# Side-chain replacements in a minibinder against an HxlR-type protein

The starting design is an 88-residue minibinder that lays two helices against a largely helical face of its target, an HTH hxlR-type domain-containing protein from Pseudomonadota.

Target: MGVIHTLGVYGRLRHADIGRRMHGVTQRMLTRTLKQLERDGLVRRYDLVEMPPRVEYELTEMGTELLIRMIPLWTWVVEKSAEFRLSREEYDSRPVEKNSWQA

Starting design: NDDDNAAGERLSPPLQAFTRDIVIFYERYKRRYGNTDAVERPVAEFLGAIAKLDRRLRRPVRRLRRADRRGDKRRFHEAAERILAVLN

The two are predicted to dock like this:
């Protein structure tokens, strides 16, 4: 589950809130990823003037569009999983090594 | 085809989590942007494919898609909550 996915699901979040929702990511890795996504125009950073200072992130319109366009890719993966299961069932139901002439 | 096969779990835990998150994202997206073909069609196709893998989701996914097409917000949320409960 990545940064784009997390921001799409939960909306605008602080750095710490993003990290808590991402299993297995360090703070340093998250900071690097957020900088890259901001540079690419997929995430917007907000520097709020508060005490202490507060930084929040959200998807840009392009980041949201990217997430939406990934959904058909995941649909294809799901559909291929069903095809693998069906193919396996056909294979497992066949007589072993008797081939097509069937004694 | 036998309905007797509906008892077992069919989605992997990562796929269950991802499906749950797509539903949550879709509810948030609709609140902010309303219904658009750009999001409605891909989500409907995704949930349709998921329902083929996990029969527990066939009815709530069908209901969500129908409510969505009709603009029925109450029934949409009811169906979404049922999907989330199954995937919990």
């Amino acid at each position: 589950m990545g940064v784009i996915h997390t921001l799409g699901v939960y909306g605008r979040l602080r750095h710490a809130d993003i990290g808590r929702r991402m299993h297995g990511v360090t703070q340093r890795m998250l900071t690097r990823t957020l900088k890259q996504l901001e540079r690419d125009g997929l995430v917007r950073r907000y520097d709020l003037v508060e005490m202490p200072p507060r930084v929040e992130y959200e998807l840009t319109e392009m980041g949201t569009e990217l997430l939406i366009r990934m959904i058909p890719l995941w649909t294809w993966v799901v559909e291929k999983s069903a095809e693998f299961r069906l193919s396996r069932e056909e294979y497992d139901s066949r007589p072993v090594e008797k081939n097509s002439w069937q004694a | 085809n036998d309905d007797d096969n509906a008892a077992g779990e069919r989605l992997s835990p990562p796929l269950q989590a991802f499906t749950r998150d797509i539903v949550i994202f879709y509810e948030r997206y609709k609140r902010r942007y309303g219904n658009t073909d750009a999001v409605e069609r891909p989500v409907a196709e995704f949930l349709g494919a998921i329902a083929k893998l996990d029969r527990r989701l066939r009815r709530p996914v069908r209901r969500l898609r129908r409510a969505d097409r009709r603009g029925d917000k109450r029934r949409f949320h009811e169906a979404a909550e049922r999907i989330l409960a199954v995937l919990n």

On binder helix 1, F18 meets target H5 and W74, D21 hydrogen-bonds to target H5, and F25 lies among target G8, T64, L67 and I68. Helix 2 follows a mostly nonpolar strip from target I68 to A82. All structures and binding outcomes here are predictions, untested by experiment. Each mutant is made from, and compared with, the best design so far, called the template.

## E45R and N88Q

Replacing E with R at position 45 and N with Q at position 88 raises predicted affinity sharply. The binder's residue 45 only grazes target T75 in either form, and loop residue 88 makes no lasting contact. Binder R28 gains a hydrogen bond to the target's G8 backbone, but the replaced residues' own contacts do not explain the gain. Both replacements enter the template.

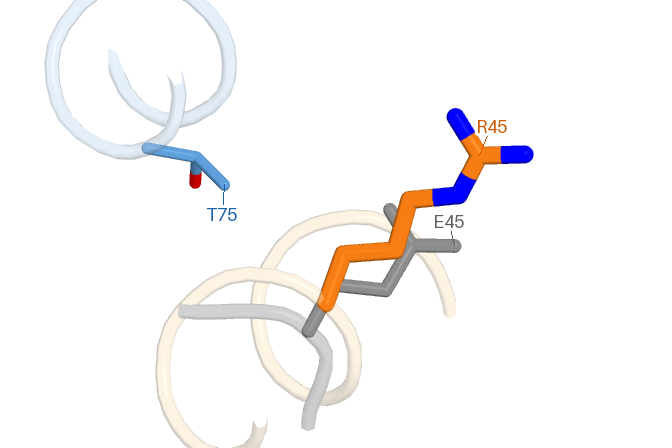
E to R at position 45 near target T75, with the old side chain gray, the new orange and target residues blue. The close-ups each come from a single predicted structure, whose polar contacts are dashed; the text counts only contacts that most of the models share.

## A49R

With A to R at position 49, predicted binding is improved. On helix 2, alanine touched target V78; arginine instead lies against target T75 and forms a salt bridge with E79. This charge pairing probably accounts for the gain, and the mutant becomes the template.

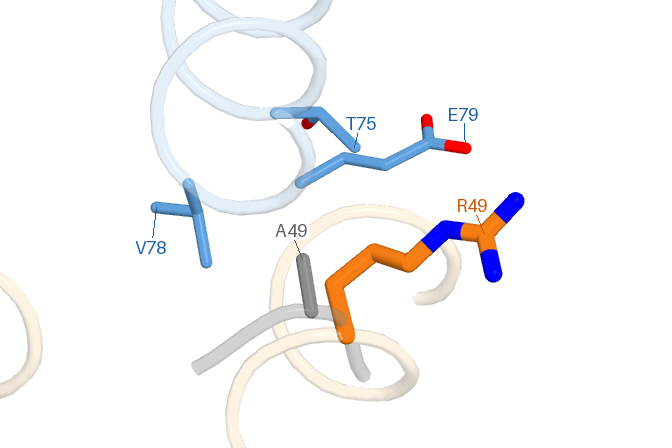
A to R at position 49, with target T75, V78 and E79.

## D21E and Y33L

D to E at position 21 with Y to L at position 33 greatly underperforms in silico. Aspartate hydrogen-bonded to target H5 and tyrosine rested on target E61. The mutant cannot be placed reliably, and neither replacement can be singled out.

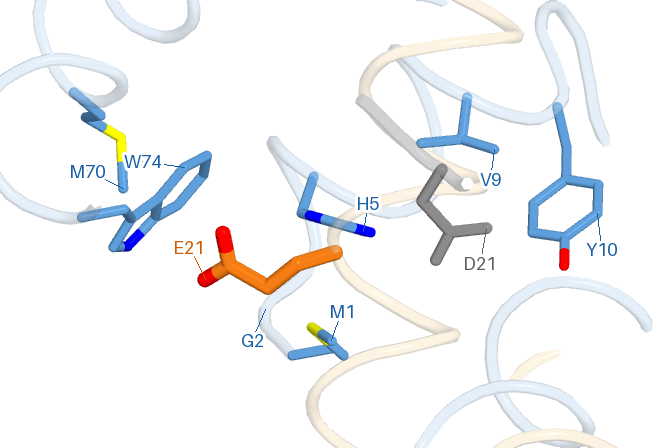
D to E at position 21, overlaid on the template's pose, near target H5, V9 and W74.

## N1M and I24V

Predicted binding is essentially unchanged by N to M at position 1 and I to V at position 24. Binder residue 1 stays uninvolved, while valine keeps isoleucine's contact with target V9, apparently without needing the extra carbon. Neither replacement is retained.

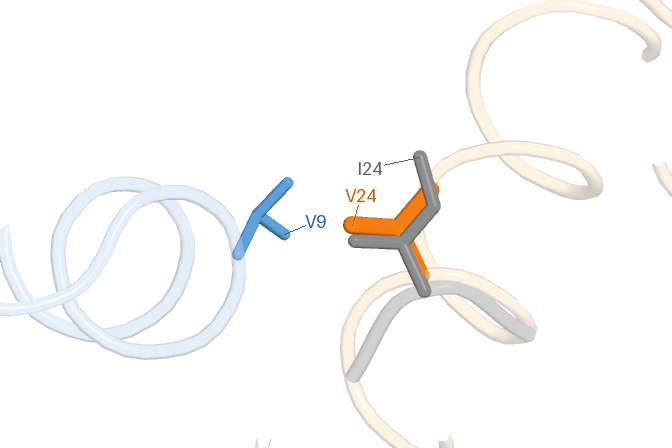
I to V at position 24, beside target V9.

## F25V

F to V at position 25 is predicted to diminish binding greatly. The ring spanned target G8, T64, L67, I68 and I71, whereas valine reaches only L67, probably leaving this hydrophobic patch underfilled.

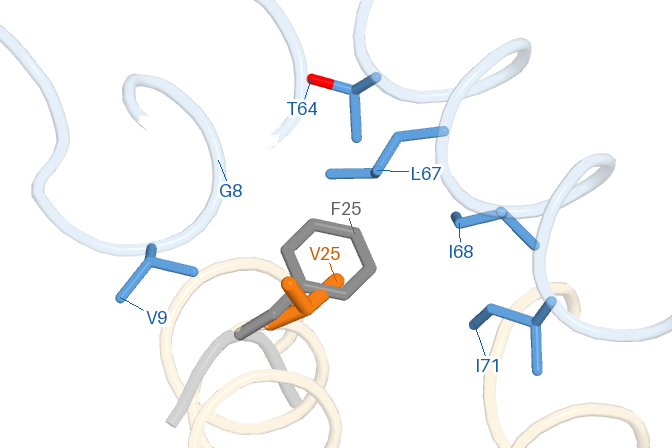
F to V at position 25, among target G8, T64, L67, I68 and I71.

## R45D

R to D at position 45 leaves predicted affinity about level, and the template stands. Both side chains merely brush target T75, which may be why reversing the charge matters so little.

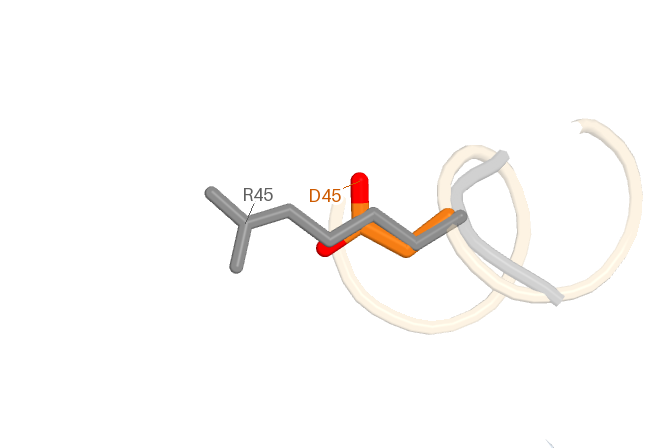
R to D at position 45, with no target residue close enough to draw.

## R28F

Predicted affinity falls with R to F at position 28. On helix 1, arginine lay along target Y10 and G11, where a target helix ends. Phenylalanine keeps only G11, suggesting that a rigid ring follows this edge less well.

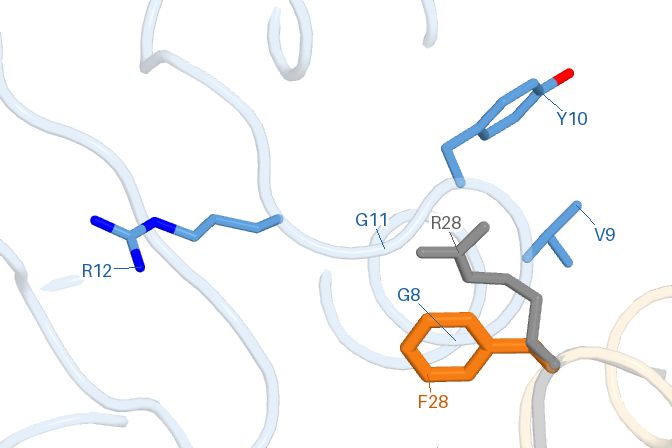
R to F at position 28, near target Y10 and G11.

## R28M and F46Q

Combining R to M at position 28 with F to Q at position 46 severely reduces predicted binding. No dependable pose emerges. Arginine met target Y10 and G11, and phenylalanine covered target I71, W74 and T75. Polar glutamine plausibly suits that greasy surface poorly, although either replacement could be responsible.

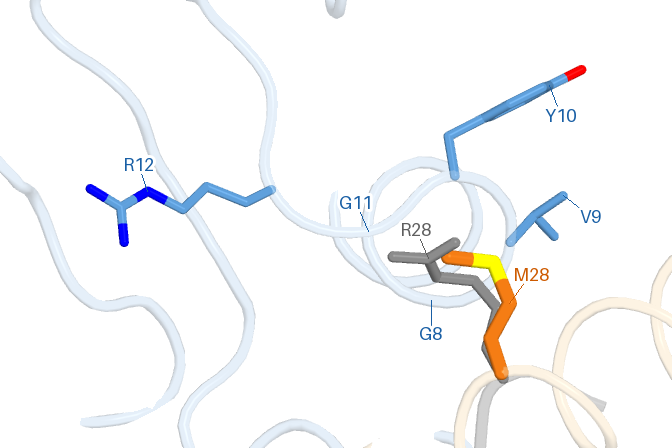
R to M at position 28, near target Y10 and G11.

## F18D and R28P

Predicted affinity is far lower with F to D at position 18 and R to P at position 28. The original side chains touched target M1, H5 and W74, and target Y10 and G11, respectively; the mutant's placement is uncertain. Aspartate puts charge where a ring packed, and proline may disrupt helix 1, but their effects cannot be separated.

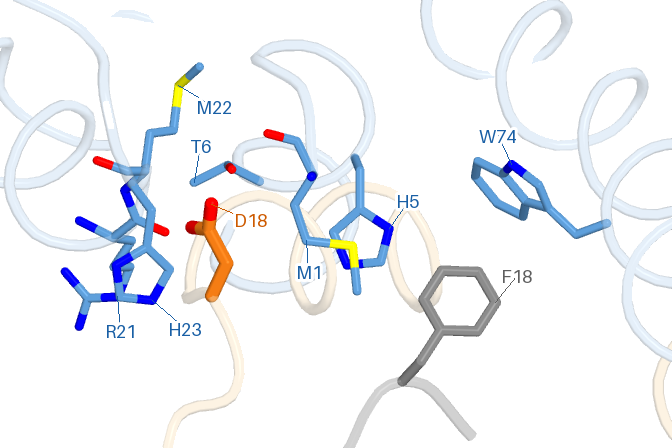
F to D at position 18, overlaid on the template's pose, near target M1, H5 and W74.

## D21L and F25H

With D to L at position 21 and F to H at position 25, predicted affinity falls steeply. No convincing complex forms. Leucine cannot supply the hydrogen bond to target H5, and histidine brings polarity to the patch around target L67 and I68. Either could contribute.

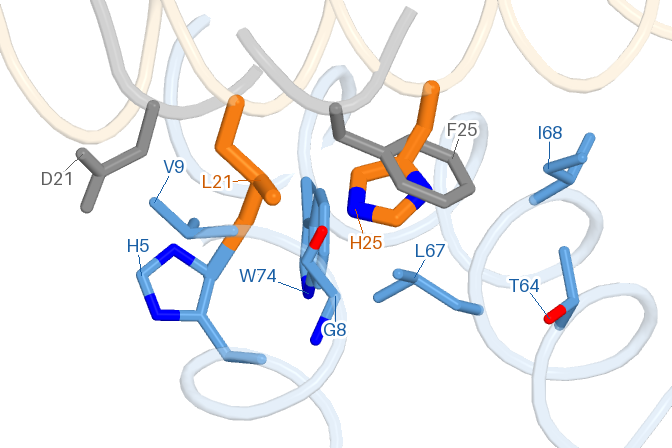
D to L at position 21 and F to H at position 25, with target H5, V9, L67 and I68.

## F18I and Y29L

The mutant with F to I at position 18 and Y to L at position 29 underperforms badly in silico. Isoleucine keeps target W74 but loses M1 and H5, while leucine keeps target I68 but loses T64. Hydrophobicity alone seems insufficient to replace this pair of broad rings.

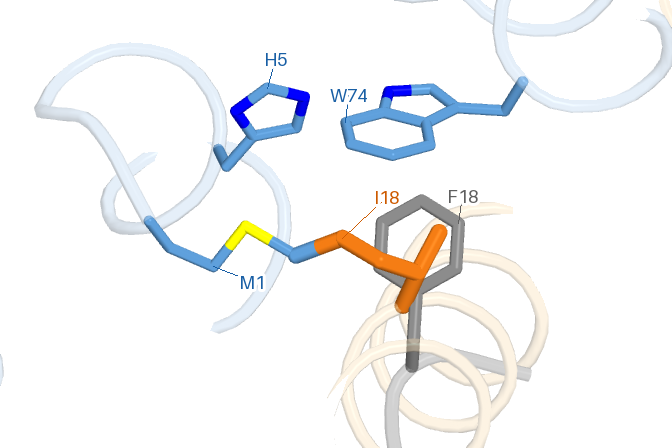
F to I at position 18, with target M1, H5 and W74.

## R49A and Q88N

Two reversions, R to A at position 49 and Q to N at position 88, make predicted affinity much lower. Alanine returns to target V78, giving up target T75 and the salt bridge to E79. That fits arginine's earlier benefit, though binder residue 88 may contribute despite having no stable contact.

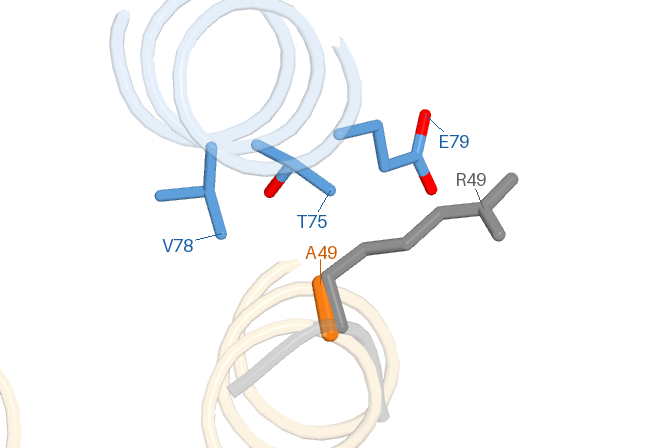
R to A at position 49, with target T75, V78 and E79.

## Y33H and A38F

Predicted binding is greatly reduced by Y to H at position 33 with A to F at position 38. Histidine scarcely reaches target E61, where tyrosine rested. Phenylalanine, in a binder loop, gains packing against target E65, I68 and R69, yet binder F18, F25 and R28 each lose a contact. The pair may shift helix 1 out of its preferred seat.

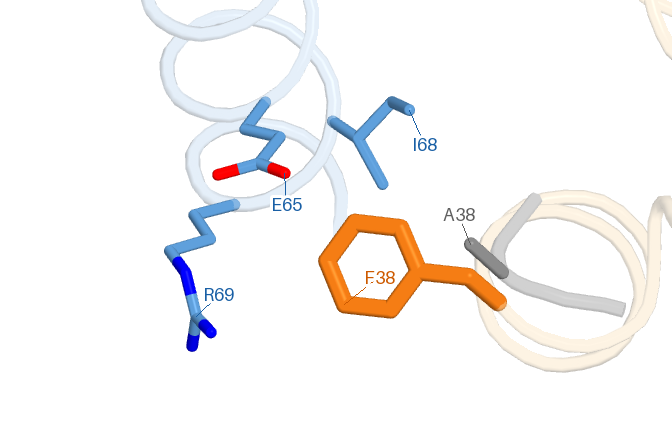
A to F at position 38, with target E65, I68 and R69.

## R28L

R to L at position 28 lowers predicted affinity sharply. Leucine keeps target Y10 but trades G11 for V9, and binder F18 loses target M1. A shorter, nonpolar side chain seems ill suited here, although these modest shifts hardly explain so large a drop.

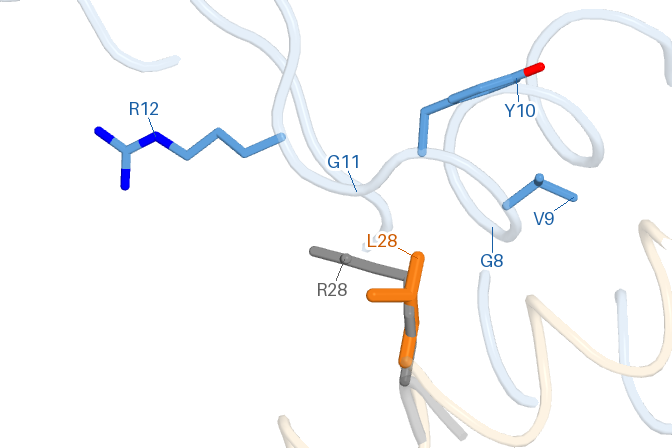
R to L at position 28, near target V9, Y10 and G11.

## R45E

After R to E at position 45, predicted binding is much the same, so the template keeps arginine. Contact with target T75 remains marginal. The result suggests that arginine here is dispensable, despite its presence in the first improved mutant.

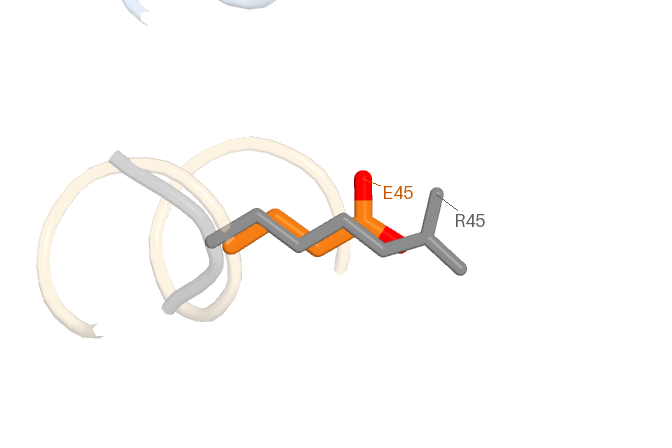
R to E at position 45, with no target residue close enough to draw.

## A38M

A to M at position 38 performs on a par with the template in silico and is not adopted. Alanine skimmed target I68, whereas methionine leans on target E65. A nonpolar chain probably gains little against this charged residue.

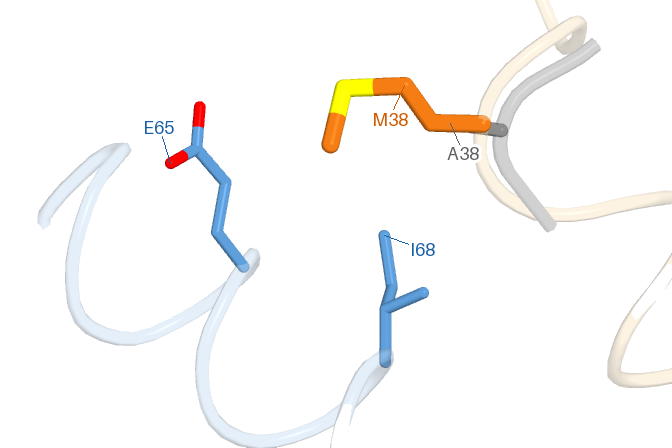
A to M at position 38, with target E65 and I68.

## R28I

R to I at position 28 is predicted to diminish binding. Isoleucine loses target Y10 and G11 and only brushes G8 and V9. As with phenylalanine and leucine, the likely deficit is arginine's flexible reach or its polar tip.

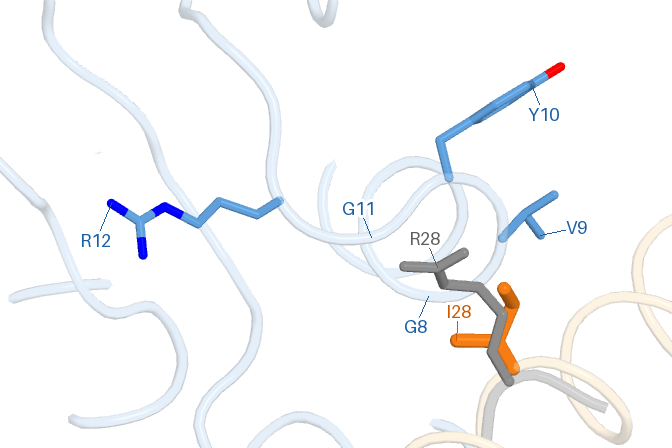
R to I at position 28, near target G8, V9, Y10 and G11.

## R45Y

Predicted affinity falls heavily with R to Y at position 45. Where arginine hardly touched the target, tyrosine presses on T75 and hydrogen-bonds to E79. Binder F18, I22 and F25 lose target M1, W74 and I71, respectively, though binder I22 and P42 gain other contacts. Unlike the charged residues tolerated here, the ring may displace the binder or compete with its R49.

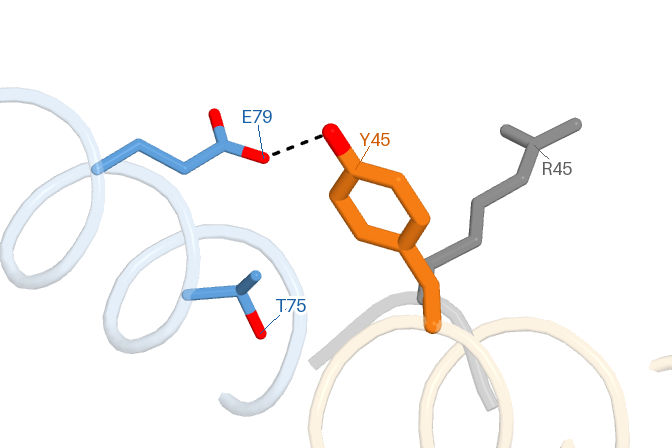
R to Y at position 45, with target T75 and E79.

## The resulting design and the target's preferences

The best design carries E to R at position 45, A to R at position 49 and N to Q at position 88. Its interface is confidently modelled, and its predicted affinity is far higher than the starting design's.

Final design: NDDDNAAGERLSPPLQAFTRDIVIFYERYKRRYGNTDAVERPVARFLGRIAKLDRRLRRPVRRLRRADRRGDKRRFHEAAERILAVLQ

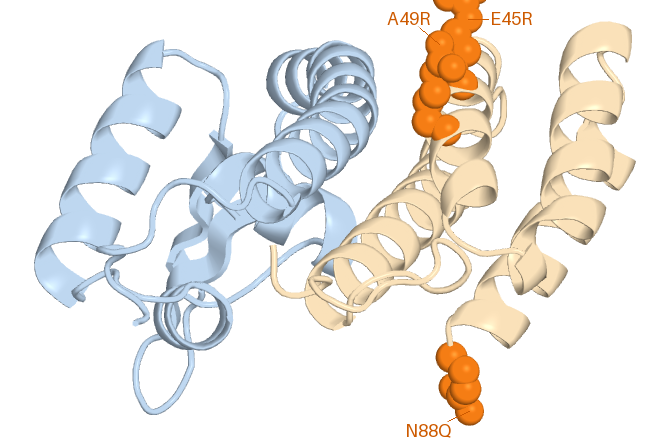
The final complex, with the target pale blue, the binder pale orange and side chains that differ from the start as orange spheres.

The predictions favor an aromatic core with polar edges. Single replacements give the clearest support to three binder residues: a large hydrophobic ring at 25 against target L67, I68 and I71, arginine at 28 along target Y10 and G11, and arginine at 49 paired with target E79. Paired replacements suggest, less directly, keeping the binder's aromatic F18, Y29, Y33 and F46, along with D21 for its hydrogen bond to target H5.

Binder position 45 accepts either charge. The predictions disfavor tyrosine there, a small side chain at 25 and nonpolar residues at 28, and they give no reason to add bulk at the rim when contacts in the core are lost along with it.